Researcher: A loop proline stands out at this site on the DUF2470 domain-containing protein, with an antibody Fv gathered around it. Numbering is sequential along each chain.

Target: MLRRPGRAGSAQPPARGRTRRDQYSGGMPHTFDDETLTGVLGHMNRDHSDDNLLIARAFSPIADVISATMTTFDGAAGQWHVITADGVEDVIQVPWPGGEIAERREVRREIVALYDAACARLGVDARPHD

Starting Fv: VH: QVQLQESGPGLVKPSETLSLTCTVSGFSISSYLLHWVRQAPGKGLEWLGVIKFRGKTHYNTPFTSRLTISVDTSKNQFSLKLSSVTAADTAVYYCARFLYIALSHWGQGTLVTVSS VL: EIVLTQSPDFQSVTPKEKVTITCRASQSVFMFLHWYQQKPDQSPKLLIKHASTLESGIPSRFSGSGSGTDFTLTINSLEAEDAATYYCQQYLRQLLTFGQGTKLEIK

In silico complex, binder last:
């Protein structure tokens, strides 16, 4: 994520998520509750870390990503923290392939679709989905 | 203000190398991509290639043997070289900044004519 | 390579009319598609991101819709200043491709 250089003069109480919502949505995207966020992020970061890395490599503006952690999401996009081989860190956002969503089942559908889009972008065969 | 400006010779002879520079100002040099796009007179947009941070490149298939895109991060400058040009390479050449998901900022373009 | 085919190639239009431009992809690009506007002798300008999200500063008379292979750009009440060439562009693949363009001229 590109931030203003080192200045924090405008401290904001609700610094939740640190997403740049105006880049992928014309309004306020849906905000998911903490149970949904914790469940999906936990699942992705524990059980699908390779998928996180694949998605980040497909969509990151920087090369040589070696680590990716899903940090949050909303109705418009998912967000990953990425690290490169030489230690450069960034935060990337990727819009949901099917557009804006508002329900937990849609999040799972869109993560699967995003994995498929990442495979298509990288030219690798996608695994079958259950 | 974000600004991109293409510069270089407007006339290049056939068989020679077309060489352009894109100078970028108004934003940090970290974590961004630069693309080159061209447009032959009266024709549509044609994507040429991209350079990522740390210099990794990806070129459109017809140009893989002739195109070189490079970056000098200390000068905020990107370069395009296209070798062995012909009249078919006459076009307006644009540099464009990829920000997040789109080519959101474009230079004004520079016409390069390939003629004897 | 993903080929984008726009329709029509050219359209003569009257102000205040609704105008619809289509873009068809040779394979699914989900919603990974943008629309650009290019006025004569100007650089392309981003209009719509990710099929349907209006870029900041673009008038609300512009809208986009579609997913998969079929996409539509709509100008709800045409202004004279909207005379331009419009391009769709997919960004699913790193090999970016543009549609051939749709030129709108004022009658």
């Amino acid at each position: 994520m590109l931030r203003r250089p080192g200045r924090a003069g405008s401290a904001q109480p609700p610094a939740r998520g640190r997403t740049r919502r105006d880049q992928y949505s014309g309004g306020m995207p849906h905000t998911f509750d903490d149970e949904t966020l914790t469940g999906v992020l936990g699942h992705m970061n524990r059980d699908h870390s390779d998928d996180n890395l694949l998605i980040a490599r497909a969509f990151s503006p920087i090369a040589d990503v070696i680590s990716a952690t899903m940090t949050t999401f909303d109705g418009a996009a998912g967000q990953w923290h990425v690290i490169t081989a030489d230690g450069v860190e960034d935060v990337i956002q990727v819009p949901w392939p099917g557009g804006e969503i508002a329900e937990r089942r849609e999040v799972r559908r869109e993560i699967v679709a995003l994995y498929d889009a990442a495979c298509a972008r990288l030219g690798v065969d996608a695994r079958p989905h259950d | 203000q974000v600004q991109l400006q293409e510069s270089g010779p407007g006339l290049v002879k056939p068989s020679e190398t077309l060489s352009l520079t894109c100078t970028v100002s108004g934003f940090s040099i970290s974590s961004y991509l630069l693309h080159w796009v061209r447009q032959a007179p009266g024709k549509g947009l044609e994507w040429l290639g991209v350079i990522k941070f740390r210099g990794k490149t990806h070129y459109n298939t017809p140009f893989t043997s002739r195109l070189t895109i490079s970056v000098d991060t200390s000068k905020n400058q990107f370069s395009l070289k296209l070798s062995s040009v012909t009249a078919a390479d006459t076009a307006v050449y644009y540099c464009a900044r990829f920000l997040y998901i789109a080519l959101s900022h474009w230079g004004q373009g520079t016409l390069v004519t390939v003629s004897s | 390579e993903i080929v984008l085919t726009q329709s029509p190639d050219f359209q003569s239009v009257t102000p205040k009319e609704k105008v619809t431009i289509t873009c068809r992809a040779s394979q699914s690009v989900f919603m990974f598609l943008h629309w650009y506007q290019q006025k004569p002798d100007q650089s392309p300008k981003l209009l719509i991101k990710h099929a349907s999200t209006l870029e900041s500063g673009i008038p609300s008379r512009f809208s986009g819709s579609g997913s998969g292979t079929d996409f539509t750009l709509t100008i709800n009440s045409l202004e004279a200043e909207d005379a331009a060439t419009y391009y769709c562009q997919q960004y699913l693949r790193q090999l970016l491709t543009f549609g051939q363009g749709t030129k709108l001229e004022i009658k």

Modeller: That is target P97, surrounded by VL F30, M31 and F32. CDR-L3 meets the target helix at A117, A120 and R121, while CDR-H2 reaches the target loop around I62. All structures and outcomes here are predictions, untested by experiment. Each mutant is compared with the baseline, the best design so far.

Researcher: What does VH L99D do in CDR-H3?

Modeller: It is strongly disfavored by the calculation. The leucine has no consistent target contact, yet the mutant cannot be placed reliably. The contacts do not explain this.

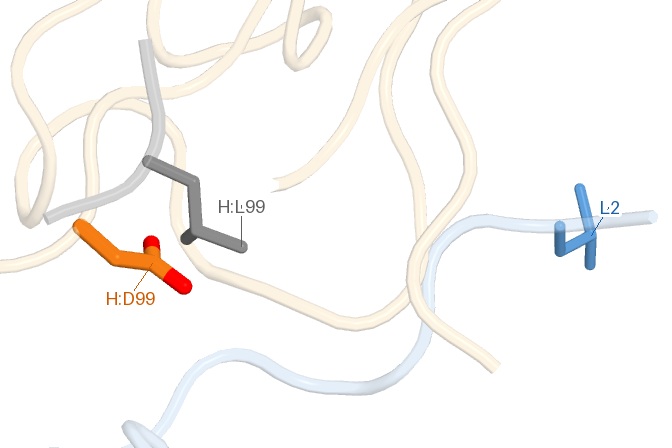
VH L99D with target L2, showing the old side chain in gray, the new in orange and the target residue in blue. Throughout, dashed lines are the polar contacts of just the one model drawn; the description keeps to bonds found in a majority of the models.

Researcher: And VL F30I, in CDR-L1?

Modeller: It is predicted to weaken binding greatly. The phenylalanine rests against target P97 and A117, and isoleucine leaves the binding mode uncertain. A shorter, branched side chain may fail to bridge loop and helix.

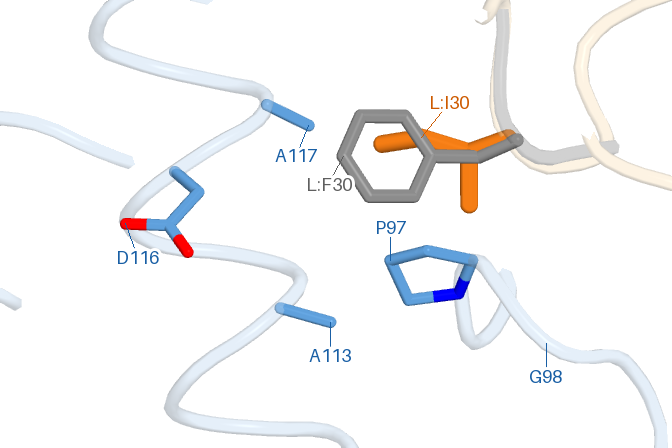
VL F30I, overlaid on the baseline pose, with target P97, A113 and A117.

Researcher: What about VH K52Y/VL M31N, in CDR-H2 and CDR-L1?

Modeller: The pair is far inferior by the score, with no dependable pose. VH K52 only grazes target S60 and P61, whereas VL M31 lies along target P97, G98 and G99 and shares a backbone hydrogen bond with P97. Polar asparagine may cover that loop poorly, but either replacement could be responsible.

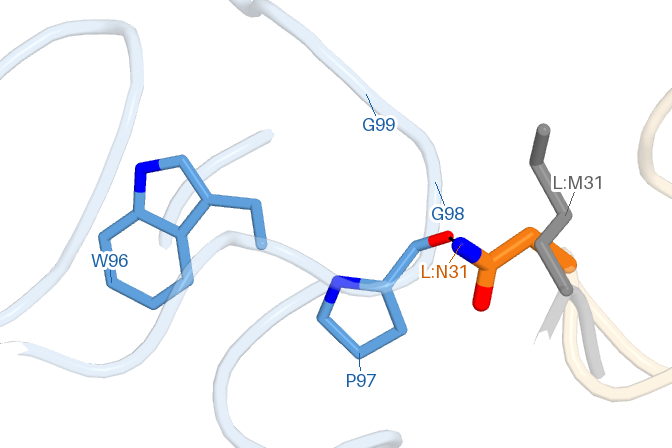
VL M31N with target W96, P97, G98 and G99.

Researcher: How does VL T53I fare in CDR-L2?

Modeller: The calculation favors it, and it becomes the baseline. Threonine touches target S25; isoleucine also reaches Y24, whose aromatic ring plausibly suits a more hydrophobic neighbor. Elsewhere, VH K56 loses contact with target A63.

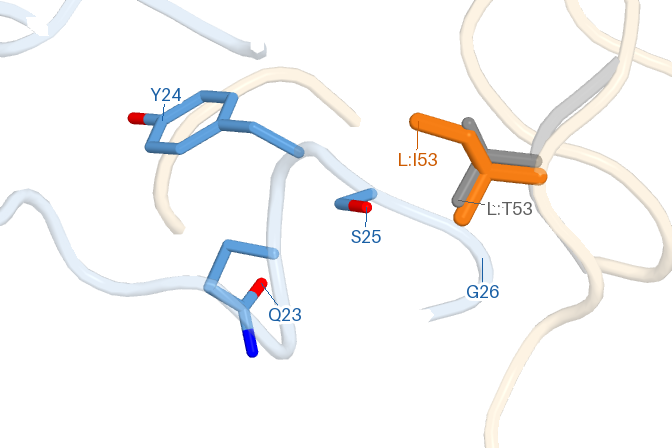
VL T53I with target Q23, Y24, S25 and G26.

Researcher: And VH Y100S/VL K49T, in CDR-H3 and the framework?

Modeller: Together they are predicted to weaken binding sharply. In the baseline, VH Y100 hydrogen-bonds to target R20 and leans on R20 and Q23, while VL K49 skims target D22 and Q23. The mutant has no reliable placement. Losing the ring may matter, though the replacements are not separated.

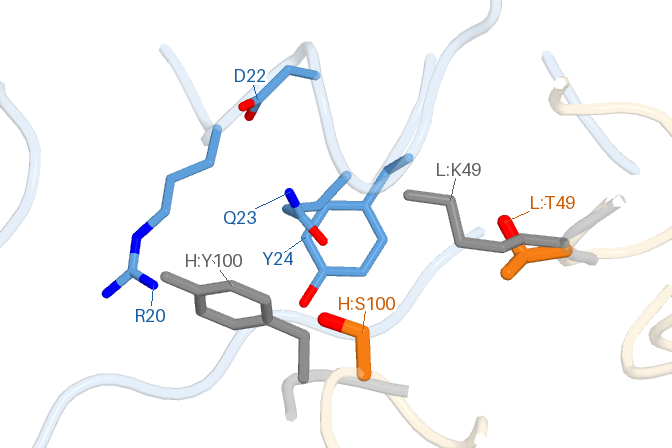
VH Y100S/VL K49T, overlaid on the baseline pose, with target R20, D22 and Q23.

Researcher: What happens with VL H50M, in CDR-L2?

Modeller: By the score it is far inferior. Histidine sits against target P95 and hydrogen-bonds to the W96 backbone. Methionine's side chain cannot donate such a bond, which may be why no convincing complex emerges.

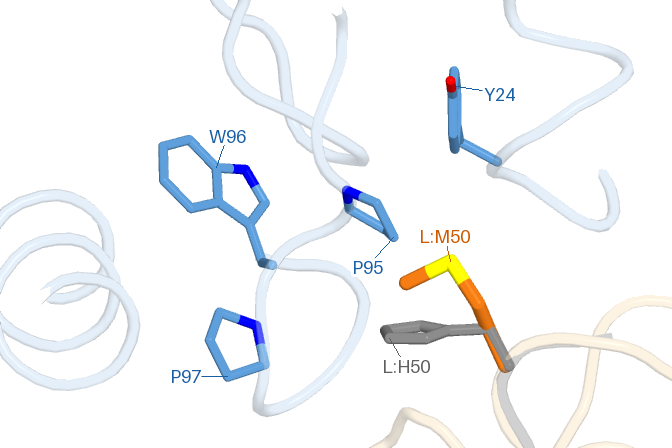
VL H50M, overlaid on the baseline pose, with target P95, W96 and P97.

Researcher: What about VH L99D/VL Y91S, in CDR-H3 and CDR-L3?

Modeller: This mutant is superior by the score, and both replacements carry forward. Serine keeps the tyrosine's backbone hydrogen bond to target R121, and the aspartate now brushes target Y24. The Fv shifts: VH F53 gains a hydrogen bond to the backbone of target A63, and VL K49 to that of target Q23. Packing is lost between VH Y100 and target Q23, and between VL F32 and target A117. Since VH L99D alone is strongly disfavored on the starting Fv, context matters; perhaps the small serine makes room for the shift.

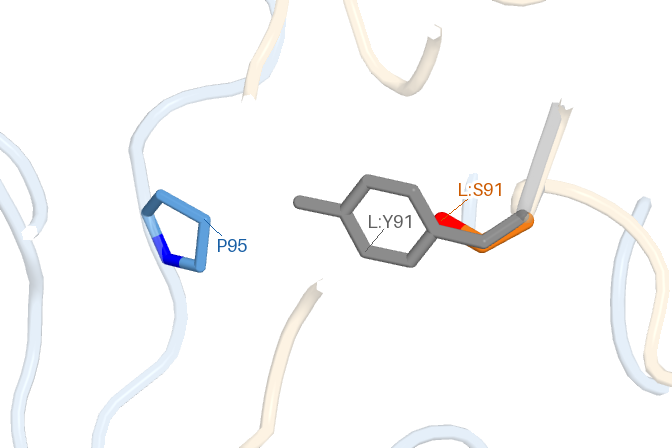
VL Y91S with target P95.

Researcher: And VH Y100I/S104D, both in CDR-H3?

Modeller: They are predicted to strengthen binding and join the baseline. The tyrosine by now only skims target Y24, V91 and Q93. Isoleucine nestles against target I92 and V94, and its backbone hydrogen-bonds to R121. VL F32 regains target A117, while VL I53 loses target S25 and VL R93 its hydrogen bond to target A120. An aliphatic side chain matching the hydrophobic strand is a plausible reason. VH 104 makes no lasting contact before or after, but may still contribute.

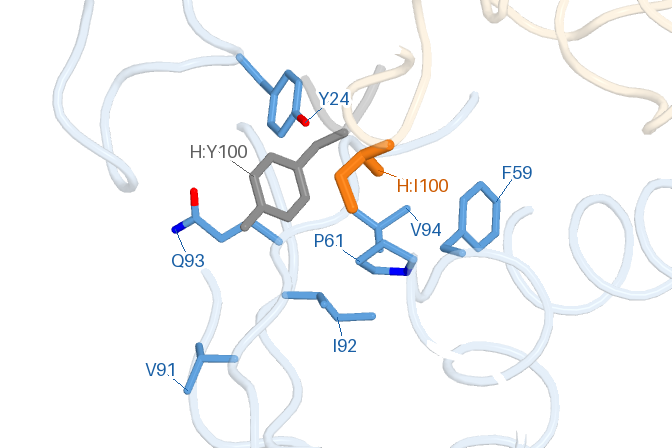
VH Y100I with target Y24, I92, Q93 and V94.

Researcher: What does VL S91T do?

Modeller: It is disfavored by the calculation. Both residues hydrogen-bond to target R121 through their backbone, so the contacts offer no explanation. The added methyl group may fit less comfortably.

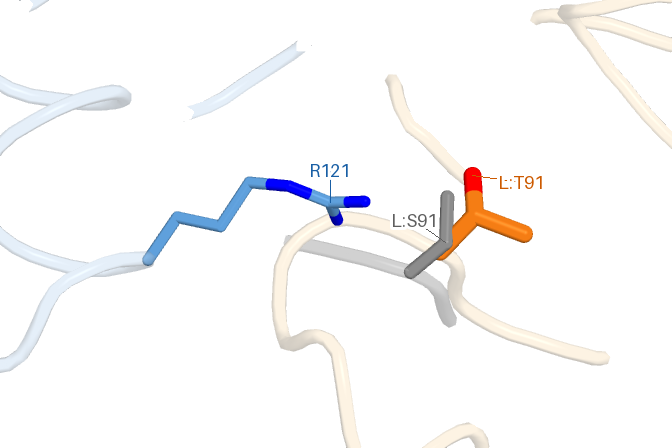
VL S91T with target R121.

Researcher: How about VH S30D/L33G, in CDR-H1?

Modeller: The score is essentially unchanged, so the baseline stays. Serine grazes target P61 and I62, whereas aspartate forms a salt bridge with target R16, and neighboring VH S31 and Y32 engage target R18. Glycine, however, gives up most of leucine's contact with P61. VH K52 also loses target A63, and VH I100 its bond to target R121. Gains and losses appear to cancel.

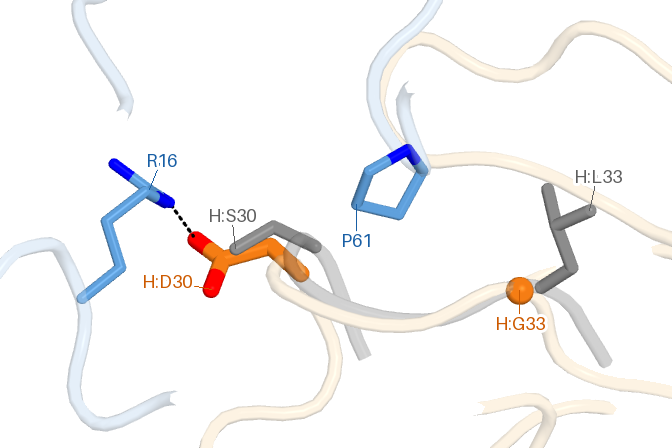
VH S30D/L33G with target R16 and P61.

Researcher: And VH K52F/VL F30G?

Modeller: The calculation disfavors this heavily and gives no trustworthy pose. In the baseline, VH K52 hydrogen-bonds to the backbone of target R57 and S60 and lies along P61, I62 and A63. VL F30 covers target P97, A113 and A117. Phenylalanine cannot supply lysine's hydrogen bonds, and glycine has no side chain to pack, so either could account for it.

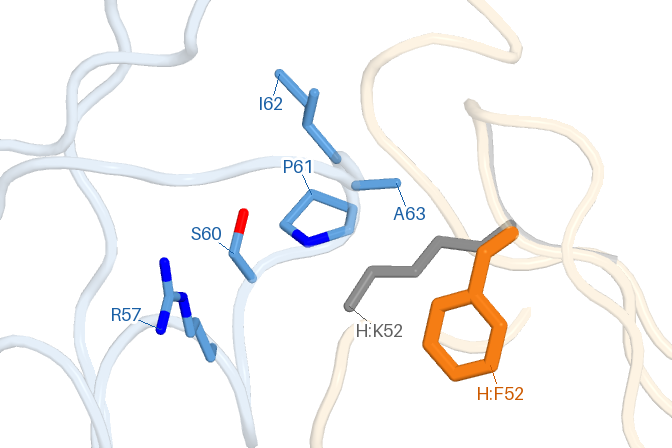
VH K52F, overlaid on the baseline pose, with target R57, S60, P61 and A63.

Researcher: What happens with VL F32L, in CDR-L1?

Modeller: Binding is predicted to weaken greatly. The ring fits among target F59, P97 and A117; leucine instead meets D116 and A120 in a shifted pose, and VH K52 comes off target P61. Hydrophobicity alone seems insufficient without the ring's size and flat shape.

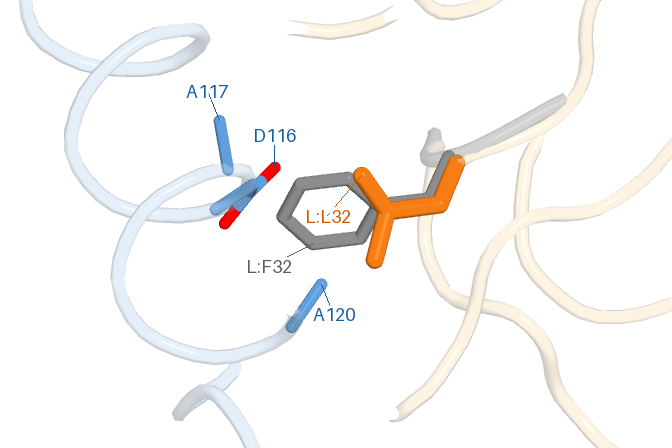
VL F32L, with the old binder overlaid on the new pose, beside target D116, A117 and A120.

Researcher: What about VL H50L/L54Q, in CDR-L2?

Modeller: It is far inferior by the score, and its placement is uncertain. VL L54 has no regular target contact, while VL H50 holds target P95 and the W96 backbone. Like methionine, leucine lacks a side-chain donor, a likely cause, although L54Q may contribute.

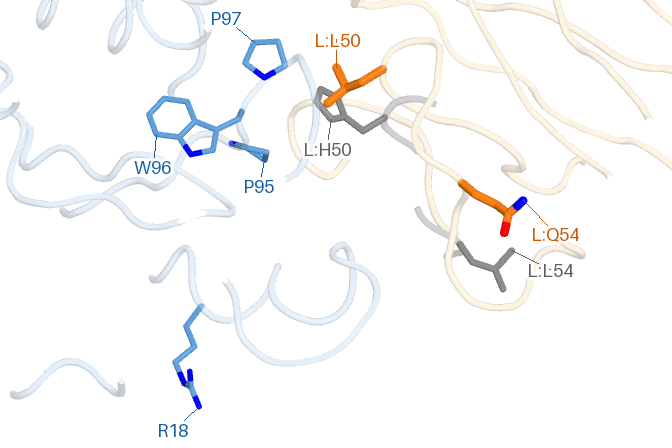
VL H50L/L54Q with target R18, P95, W96 and P97.

Researcher: And VH I100H/VL M31L?

Modeller: This pair is strongly disfavored by the calculation. Histidine moves to target P61, giving up isoleucine's contacts with I92, V94 and R121. Leucine keeps methionine's backbone bond to target P97 but no longer reaches G99. VL F32 loses target A117, although VH R54 gains target I62. Poorer coverage of both strand and loop may be the cost.

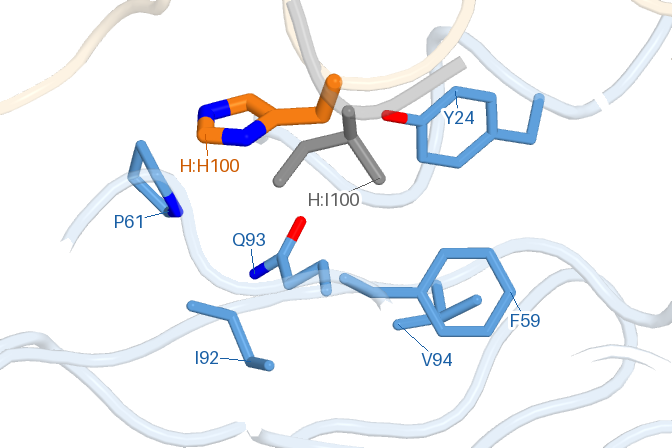
VH I100H with target P61, I92 and V94.

Researcher: How does VH I100H/VL L54Q fare?

Modeller: By the score it is inferior. Histidine here keeps the backbone bond to target R121 and hydrogen-bonds to Y24 and the Q93 backbone, and VL R93 recovers its bond to target A120. VL 54 still makes no consistent contact. The new bonds apparently do not repay the lost packing on target I92 and V94, though neither histidine mutant isolates that replacement.

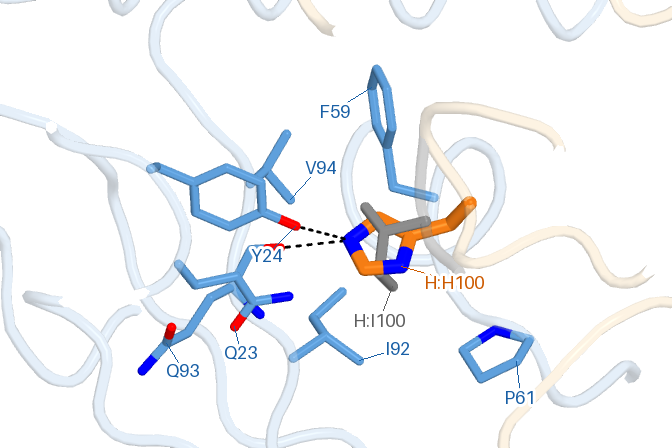
VH I100H with target Y24, I92, Q93 and V94.

Researcher: Which design ranks highest overall?

Modeller: The one carrying VH L99D/Y100I/S104D and VL T53I/Y91S. It is far superior to the start by the score, with a confidently predicted interface.

Its sequence: VH: QVQLQESGPGLVKPSETLSLTCTVSGFSISSYLLHWVRQAPGKGLEWLGVIKFRGKTHYNTPFTSRLTISVDTSKNQFSLKLSSVTAADTAVYYCARFDIIALDHWGQGTLVTVSS VL: EIVLTQSPDFQSVTPKEKVTITCRASQSVFMFLHWYQQKPDQSPKLLIKHASILESGIPSRFSGSGSGTDFTLTINSLEAEDAATYYCQQSLRQLLTFGQGTKLEIK

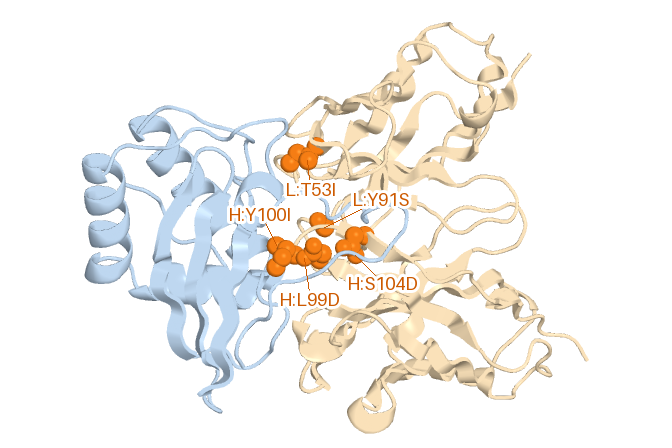
The final complex, with the target in pale blue, the binder in pale orange and side chains differing from the start as orange spheres.

Researcher: What does this target want from a binder?

Modeller: The predictions favor aromatic rings at VL 30 and 32, between target P97 and A117, with methionine at VL 31 along the adjoining glycines. They favor histidine at VL 50 for the target W96 backbone, and isoleucine at VL 53, joining VH I101 on target Y24. From paired replacements, and so less certainly, they favor isoleucine at VH 100 against target I92 and V94, and lysine at VH 52 by the target P61 loop. Serine suits VL 91, beside target R121, in the company of VH D99.

They argue against trimming the CDR-L1 rings, making VL 50 nonpolar, putting threonine at VL 91, introducing VH L99D alone, or trading hydrophobic packing on the strand for extra hydrogen bonds.